# Antibody Fv variants against a Micromonosporaceae flavin reductase

The target was a flavin reductase from Micromonosporaceae.

Target sequence: MAIRNSSAVDHAAVRPDWTCSCGDQRWPCPDARMLLLRTTDPCRLSTRAGDWMREAARDLSDVTPAELFERFLSWTRDCG

Starting Fv, numbered sequentially along each chain: VH: QITLKESGPTLVKPTQTLTLTCTVSGFSLTSYSVHWIRQPPGKALEWLGVIFRADQKIYNAAFMSRLTITKDNSKNQVVLTMNNMDPVDTATYYCARQLLLSGKLDYWGQGTLVTVSS VL: DIQMTQSPSSLSASVGDRVTITCKASQDIYKSLAWYQQKPGKAPKLLIYDASKRATGVPDRFSGSGYGTDFTFTISSLQPEDIATYFCQQTRAITLTFGQGTKLEIK

The predicted pose of the binder on its target:
Amino acid sequence: MAIRNSSAVDHAAVRPDWTCSCGDQRWPCPDARMLLLRTTDPCRLSTRAGDWMREAARDLSDVTPAELFERFLSWTRDCG
Amino acid sequence: QITLKESGPTLVKPTQTLTLTCTVSGFSLTSYSVHWIRQPPGKALEWLGVIFRADQKIYNAAFMSRLTITKDNSKNQVVLTMNNMDPVDTATYYCARQLLLSGKLDYWGQGTLVTVSS
Amino acid sequence: DIQMTQSPSSLSASVGDRVTITCKASQDIYKSLAWYQQKPGKAPKLLIYDASKRATGVPDRFSGSGYGTDFTFTISSLQPEDIATYFCQQTRAITLTFGQGTKLEIK
Repeated sequence: MAIRNSSAVDHAAVRPDWTCSCGDQRWPCPDARMLLLRTTDPCRLSTRAGDWMREAARDLSDVTPAELFERFLSWTRDCG
Repeated sequence: QITLKESGPTLVKPTQTLTLTCTVSGFSLTSYSVHWIRQPPGKALEWLGVIFRADQKIYNAAFMSRLTITKDNSKNQVVLTMNNMDPVDTATYYCARQLLLSGKLDYWGQGTLVTVSS
Repeated sequence: DIQMTQSPSSLSASVGDRVTITCKASQDIYKSLAWYQQKPGKAPKLLIYDASKRATGVPDRFSGSGYGTDFTFTISSLQPEDIATYFCQQTRAITLTFGQGTKLEIK
């Protein structure tokens, strides 16, 4: 498989603040979003993003549902 | 009702250690991160560091050898310690709250001017 | 670190004028930009976040736009109480960085 492997920067969520391990303020950071879009089936990504949003809602108590949707789901593609 | 207030010495001699306390009210340090920022007279804002609600600390690389940020959640206090003060460190020091969603600093303390001179 | 460059460094305008300040980031920050107002002797006050969203209680005459590296802050009709220094700040990275500020004066 000719998929390019990058080991330079990890893009993991750092809980409970949900920063990115790469140093970005918010996970998923733009690079993480692009990587997820390239490597994950749209339906599977939407399901996982919904799960992340529910987890983040527990950690980020001062965040509205609209803000959570923008952060975790708005950038994902419809799965059909 | 949400407030932050910086307190500590206003005059420090070169080589001494500065300790500033940010006392917060109207929110919990277990829910919000707090930043320290300074502003030399007539100059731009300069970020010093942040302490996150779970005690993770990130410092500006230019200061990390002499800077420590700690907190006591039960006392609503965030403490800045800066070693080996120099006249170039003369500035107004602010603490500010970060809203978790956007990384924005929605509430700031009034600031305290710290003068470093012989 | 992400460097923020603001222009102009100072600006003089009349009451009622449209005022525009620009901010450029050294790398792509998407829409992760805030604008602050700082009056003399006071702490900064948040006006705009996410490049274009007004903070609560901020008058409609203040607006922002931009995406990527180039951002604009506008006061549509300058009021006497708007005398201040204005700063941009990127909110993409945990390491916060600010523009050098634009001092706004009334003619």

All structures and outcomes were computed rather than measured, with each effect obtained by comparing predicted interfaces.

## Step 1: VH Q98N

VH Q98N in CDR-H3 left predicted binding essentially unchanged, and the starting design remained the current lead. The glutamine had formed a hydrogen bond to target Q25, whereas asparagine, one methylene shorter, hardly reached that residue. This bond therefore appeared to contribute little.

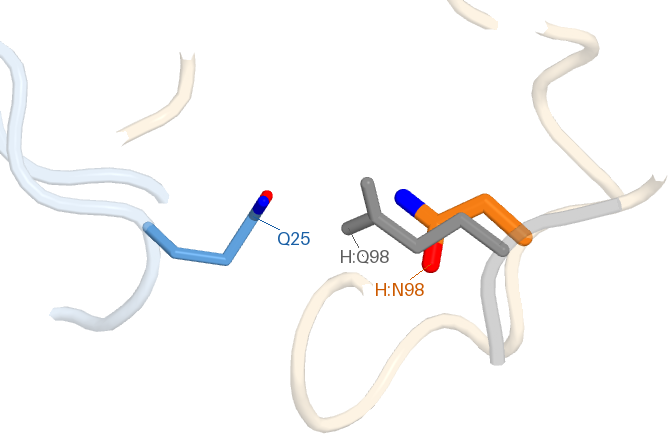
VH Q98N beside target Q25, with the old side chain in gray, the new one in orange and the target in blue. Only one of the repeated predictions is pictured each time, with dashes for its possible hydrogen bonds; the text follows the consensus of the predictions, so the two can differ.

## Step 2: VL I94P

VL I94P in CDR-L3 caused a large predicted loss and was not kept. The isoleucine had rested against target T19, G23, D24 and Q25 and shared a main-chain hydrogen bond with G23. The variant could not be placed reliably, so its contacts were unknown. Proline lacks an amide hydrogen and restricts the backbone, and it may have disrupted both the pairing and the packing.

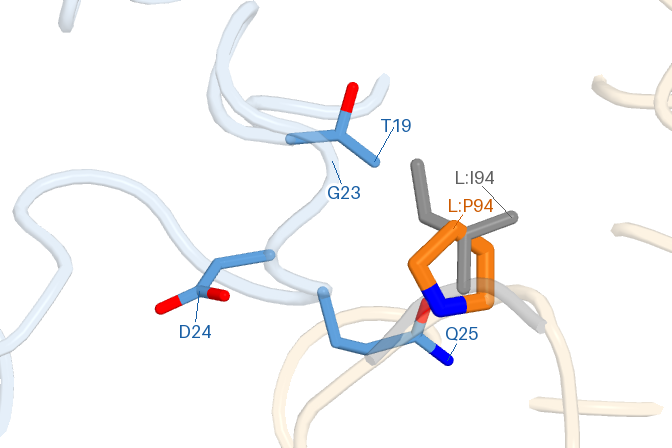
VL I94P superimposed on the earlier design's pose, with target T19, G23, D24 and Q25.

## Step 3: VH R53Y

With VH R53Y in CDR-H2, predicted affinity decreased sharply, and the change was discarded. The arginine had packed against target P16 and D17, formed a salt bridge with D17 and hydrogen-bonded to the backbone of P16 and D59. No dependable binding geometry emerged for the variant. Tyrosine probably could not replace a guanidinium group that both matched a negative charge and donated several hydrogen bonds.

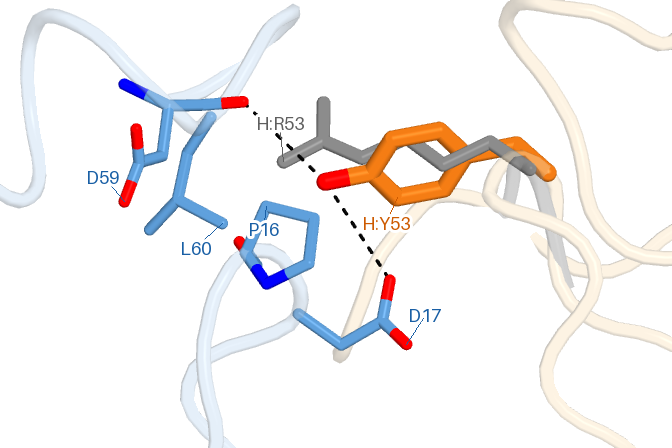
VH R53Y with target P16, D17, D59 and L60.

## Step 4: VH R53P

VH R53P, at the same position, reduced predicted binding, so arginine was retained. The placement of this variant was also uncertain. Proline can supply neither the salt bridge to target D17 nor the hydrogen bonds to the target backbone. Losses with two such different replacements pointed to a need for the arginine's chemistry, although the contacts did not explain why tyrosine cost more.

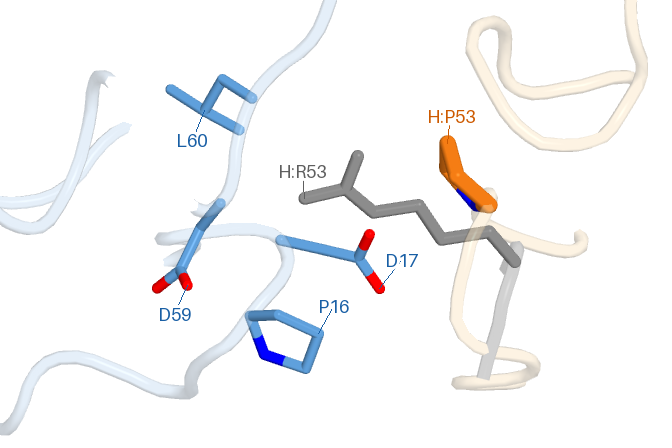
VH R53P with target P16, D17, D59 and L60.

## Step 5: VL S32Y

VL S32Y in CDR-L1 gave a predicted gain, and this variant became the current lead. Serine had made no consistent contact with the target, while tyrosine packed against target R26. An aromatic ring offers a broad face to an arginine side chain, which plausibly accounted for the gain.

Other contacts shifted as well. The backbone of VL T91 gained a hydrogen bond to target R26, and VH L100 came to rest on target D62. VH Y32 lost its packing against that aspartate, and VL K53 lost a salt bridge to target E70.

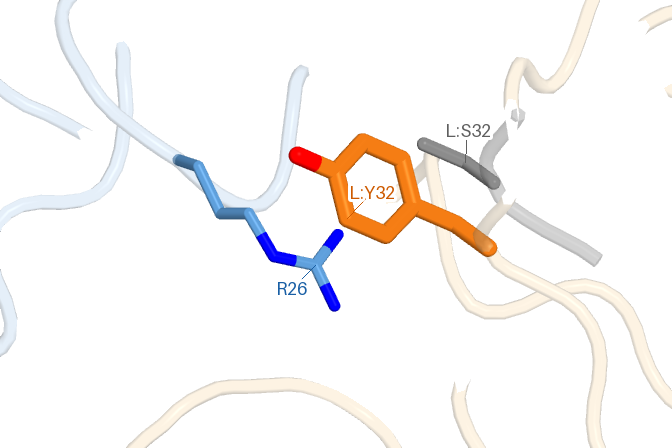
VL S32Y with target R26.

## Step 6: VL A93R

After VL A93R in CDR-L3, the modelled interface improved, and the change was carried forward with VL S32Y. Alanine had only grazed target G23, D24 and Q25. Arginine packed against target G23 and D24, formed a salt bridge with D24 and donated a hydrogen bond to the backbone of C22. Its length and charge seemed well suited to this loop, whose aspartate had been paired with VL R92 from the start.

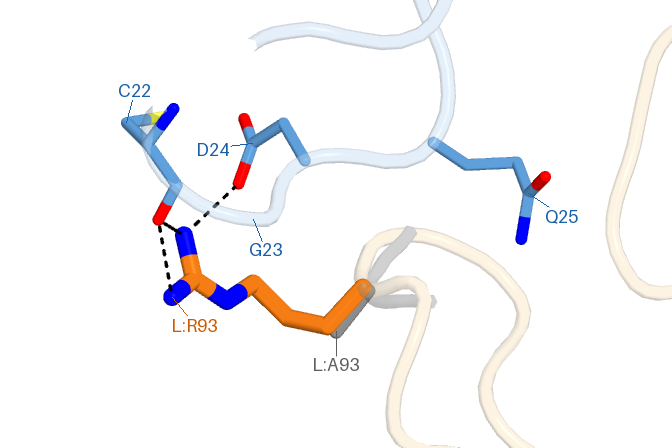
VL A93R with target C22, G23, D24 and Q25.

## Step 7: VL Y32S

VL Y32S returned this CDR-L1 position to serine, and the predicted effect was negative. The packing against target R26 disappeared, together with the hydrogen bond between that arginine and the VL T91 backbone. This mirrored step 5 and suggested that the ring still mattered with VL R93 present, perhaps partly by positioning target R26 for the neighbouring bond. The current lead kept its tyrosine.

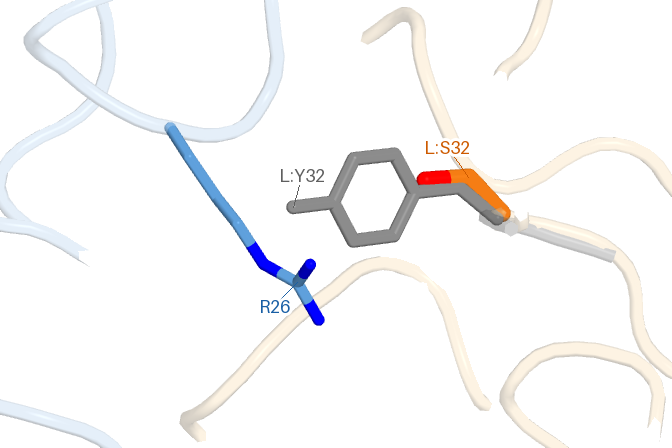
VL Y32S with target R26.

## Step 8: VL R93F and VL I94R

VL R93F and VL I94R, made together in CDR-L3, decreased predicted affinity, and neither was adopted. VL F93 still lay against target D24 and made a backbone hydrogen bond to target Q25, but lost the salt bridge and the contacts with target C22 and G23. VL R94 preserved the main-chain bond to target G23 and the packing on T19, G23 and Q25, though not on D24. Elsewhere, VH L100 gained contact with target V63.

A positive charge one position along thus did not restore the salt bridge to target D24. This may explain the loss, but the two changes could not be separated.

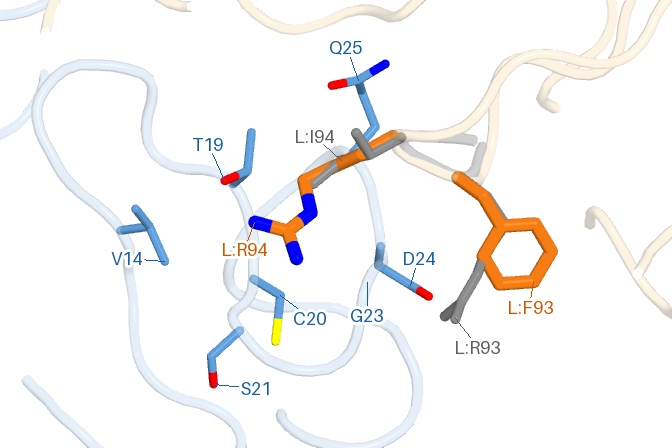
VL R93F and VL I94R among target residues including T19, G23, D24 and Q25.

## Step 9: VH Y32F

The predicted effect of VH Y32F in CDR-H1 was neutral, and the current lead stayed as it was. Removing the hydroxyl eliminated a hydrogen bond to target D62 and left the ring in only marginal contact with it. The bond was apparently dispensable, as can happen when water substitutes readily for a polar partner.

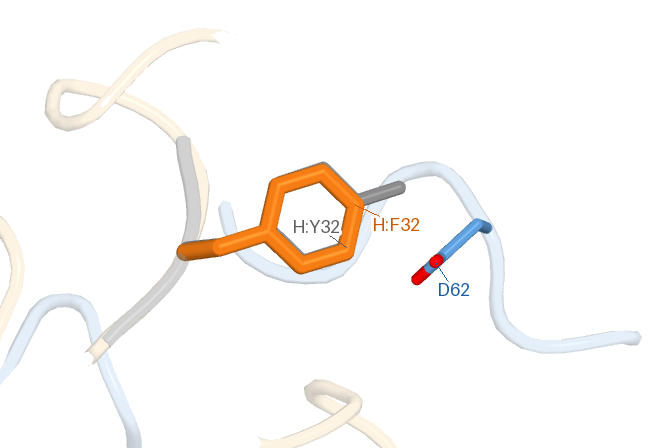
VH Y32F with target D62.

## Step 10: VH F52Y and VL R93S

Combining VH F52Y in CDR-H2 with VL R93S in CDR-L3 produced a large predicted loss, and both were dropped. VH F52 had packed against target D17 and T19, and tyrosine kept only the D17 contact. VL S93 merely brushed target G23 and Q25, without the arginine's salt bridge to D24 or hydrogen bond to C22. A cost from removing VL R93 would agree with steps 6 and 8, but this pair did not show how much each change contributed.

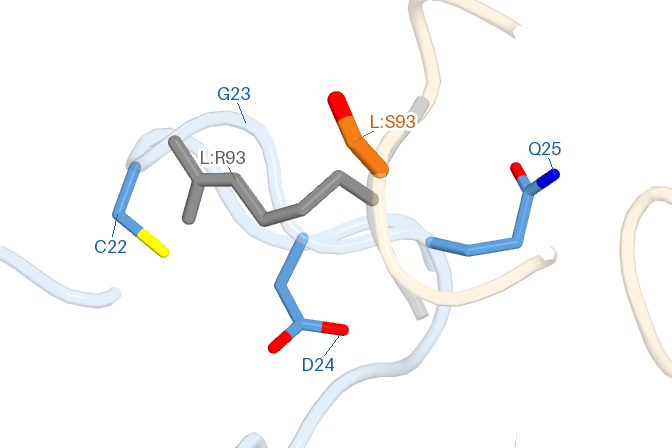
VL R93S with target C22, G23, D24 and Q25.

## Step 11: VH Q56R and VH L101S

Combining VH Q56R in CDR-H2 with VH L101S in CDR-H3 improved predicted binding, and both entered the current lead. VH Q56 had scarcely met target V14. Arginine packed against it, formed a salt bridge with target D17 and hydrogen-bonded to target T19. VH L101 had lain against target V63 and R71, with a backbone hydrogen bond to target R26. Serine instead contacted target L60 and hydrogen-bonded to target R71.

The gain could have come from a second positive charge at target D17, from a small polar partner for target R71, or from both, since neither change was tested alone.

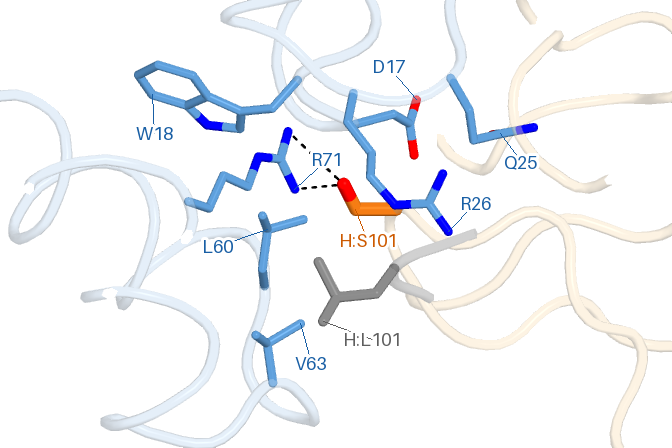
VH L101S among target residues including R26, L60, V63 and R71.

## Step 12: VL R92E and VL R93F

With VL R92E and VL R93F in CDR-L3, the modelled interface deteriorated greatly, so both arginines were kept. Each had formed a salt bridge with target D24. VL E92 retained the main-chain bond to target Q25 and gained a salt bridge with target R26, but brought a negative charge close to D24. VL F93 kept only the packing on target D24. Hydrogen bonds between VH S101 and target R71, and between the VH S102 backbone and target R26, were also lost.

Replacing both positive partners of the aspartate with a neutral and a repelling residue probably outweighed the new salt bridge.

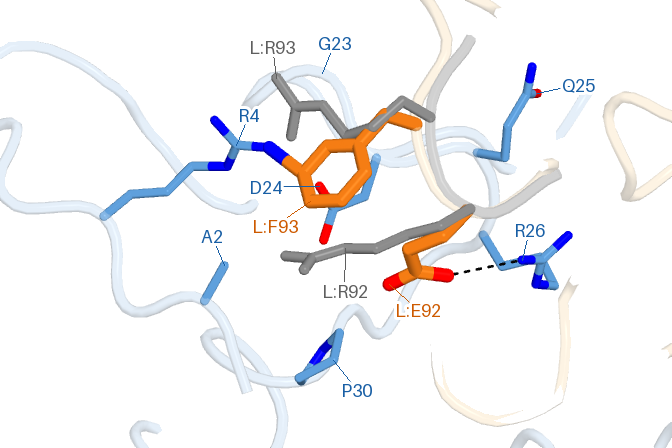
VL R92E and VL R93F among target residues including G23, D24, Q25 and R26.

## Step 13: VH S102L

VH S102L in CDR-H3 brought no clear predicted gain or loss and was not carried forward. Serine and leucine both hydrogen-bonded to target R26 through the binder's main chain, which likely made the size and polarity of the side chain unimportant here.

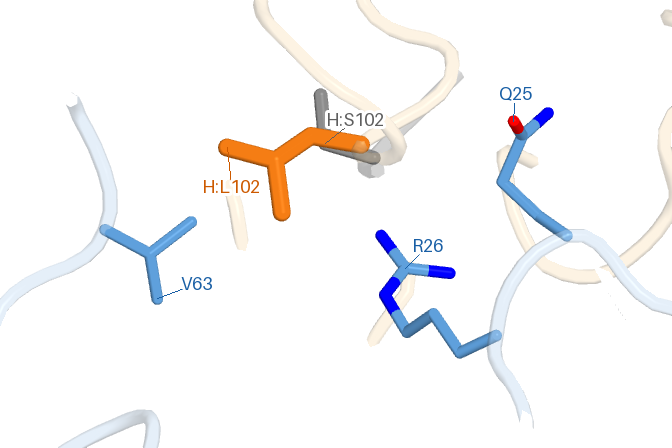
VH S102L with target Q25, R26 and V63.

## Step 14: VH F52Y and VH L99H

VH F52Y in CDR-H2, now paired with VH L99H in CDR-H3, left predicted affinity about the same, and the current lead was retained. This time tyrosine packed against both target D17 and T19, as phenylalanine had. VH L99 had made little contact with target D62, whereas histidine packed against it and hydrogen-bonded to its backbone. VL D50 also gained a salt bridge with target R26.

The added contacts did not explain the neutral result, and opposing effects could have cancelled. Even so, the tolerance of VH Y52 here made VL R93S the likelier source of the loss in step 10.

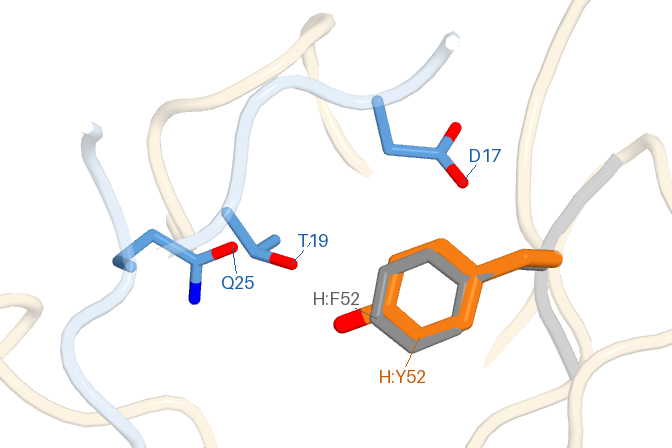
VH F52Y with target D17, T19 and Q25.

## Step 15: VL D50E

After VL D50E in CDR-L2, predicted binding was effectively unchanged, and aspartate stayed. Both side chains placed a carboxylate near target E67, so the extra methylene presumably did nothing to relieve the repulsion.

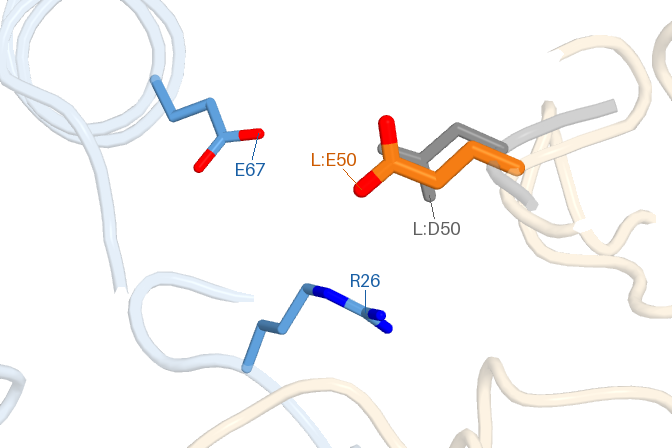
VL D50E with target R26 and E67.

## Final design: VH Q56R, VH L101S, VL S32Y and VL A93R

The best design overall was the variant from step 11. It showed a large predicted gain over the starting Fv, and its interface was modelled with confidence.

Final Fv: VH: QITLKESGPTLVKPTQTLTLTCTVSGFSLTSYSVHWIRQPPGKALEWLGVIFRADRKIYNAAFMSRLTITKDNSKNQVVLTMNNMDPVDTATYYCARQLLSSGKLDYWGQGTLVTVSS VL: DIQMTQSPSSLSASVGDRVTITCKASQDIYKYLAWYQQKPGKAPKLLIYDASKRATGVPDRFSGSGYGTDFTFTISSLQPEDIATYFCQQTRRITLTFGQGTKLEIK

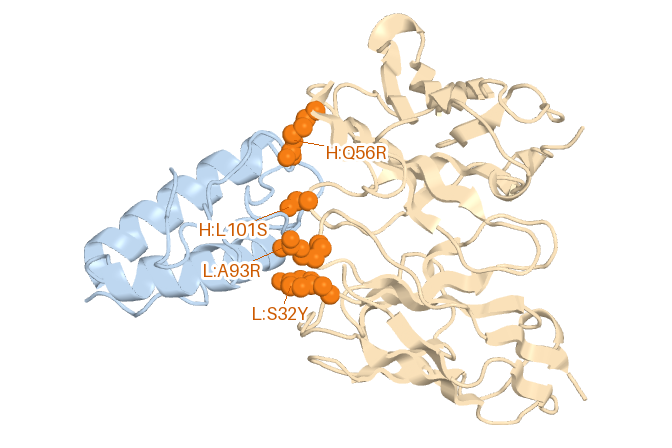
The whole final complex, with the target in pale blue, the binder in pale orange and the side chains that differ from the start as orange spheres.

## What the predictions favored

The predictions favored long, positively charged side chains at two aspartates in the target's loops. VH R53 and VH R56 paired with target D17, while VL R92 and VL R93 paired with target D24. Single changes supported VH R53 and VL R93, both of which also bonded to the target backbone. The evidence for VH R56 and VL R92 came only from paired changes, as did that for the small, polar VH S101 beside target R71.

Around these charges, the favored design had an aromatic ring at VL 32 against target R26, another at VH 52 against target D17 and T19, and isoleucine at VL 94, with its backbone paired to target G23. The side-chain hydrogen bonds of VH Y32 and VH Q98 appeared dispensable, and VH 102 accepted leucine as readily as serine.

The predictions argued against replacing VH R53, shrinking VL Y32 to serine or placing proline at VL 94. They also disfavored every combination that removed VL R93, including the one that set an acidic VL 92 beside target D24.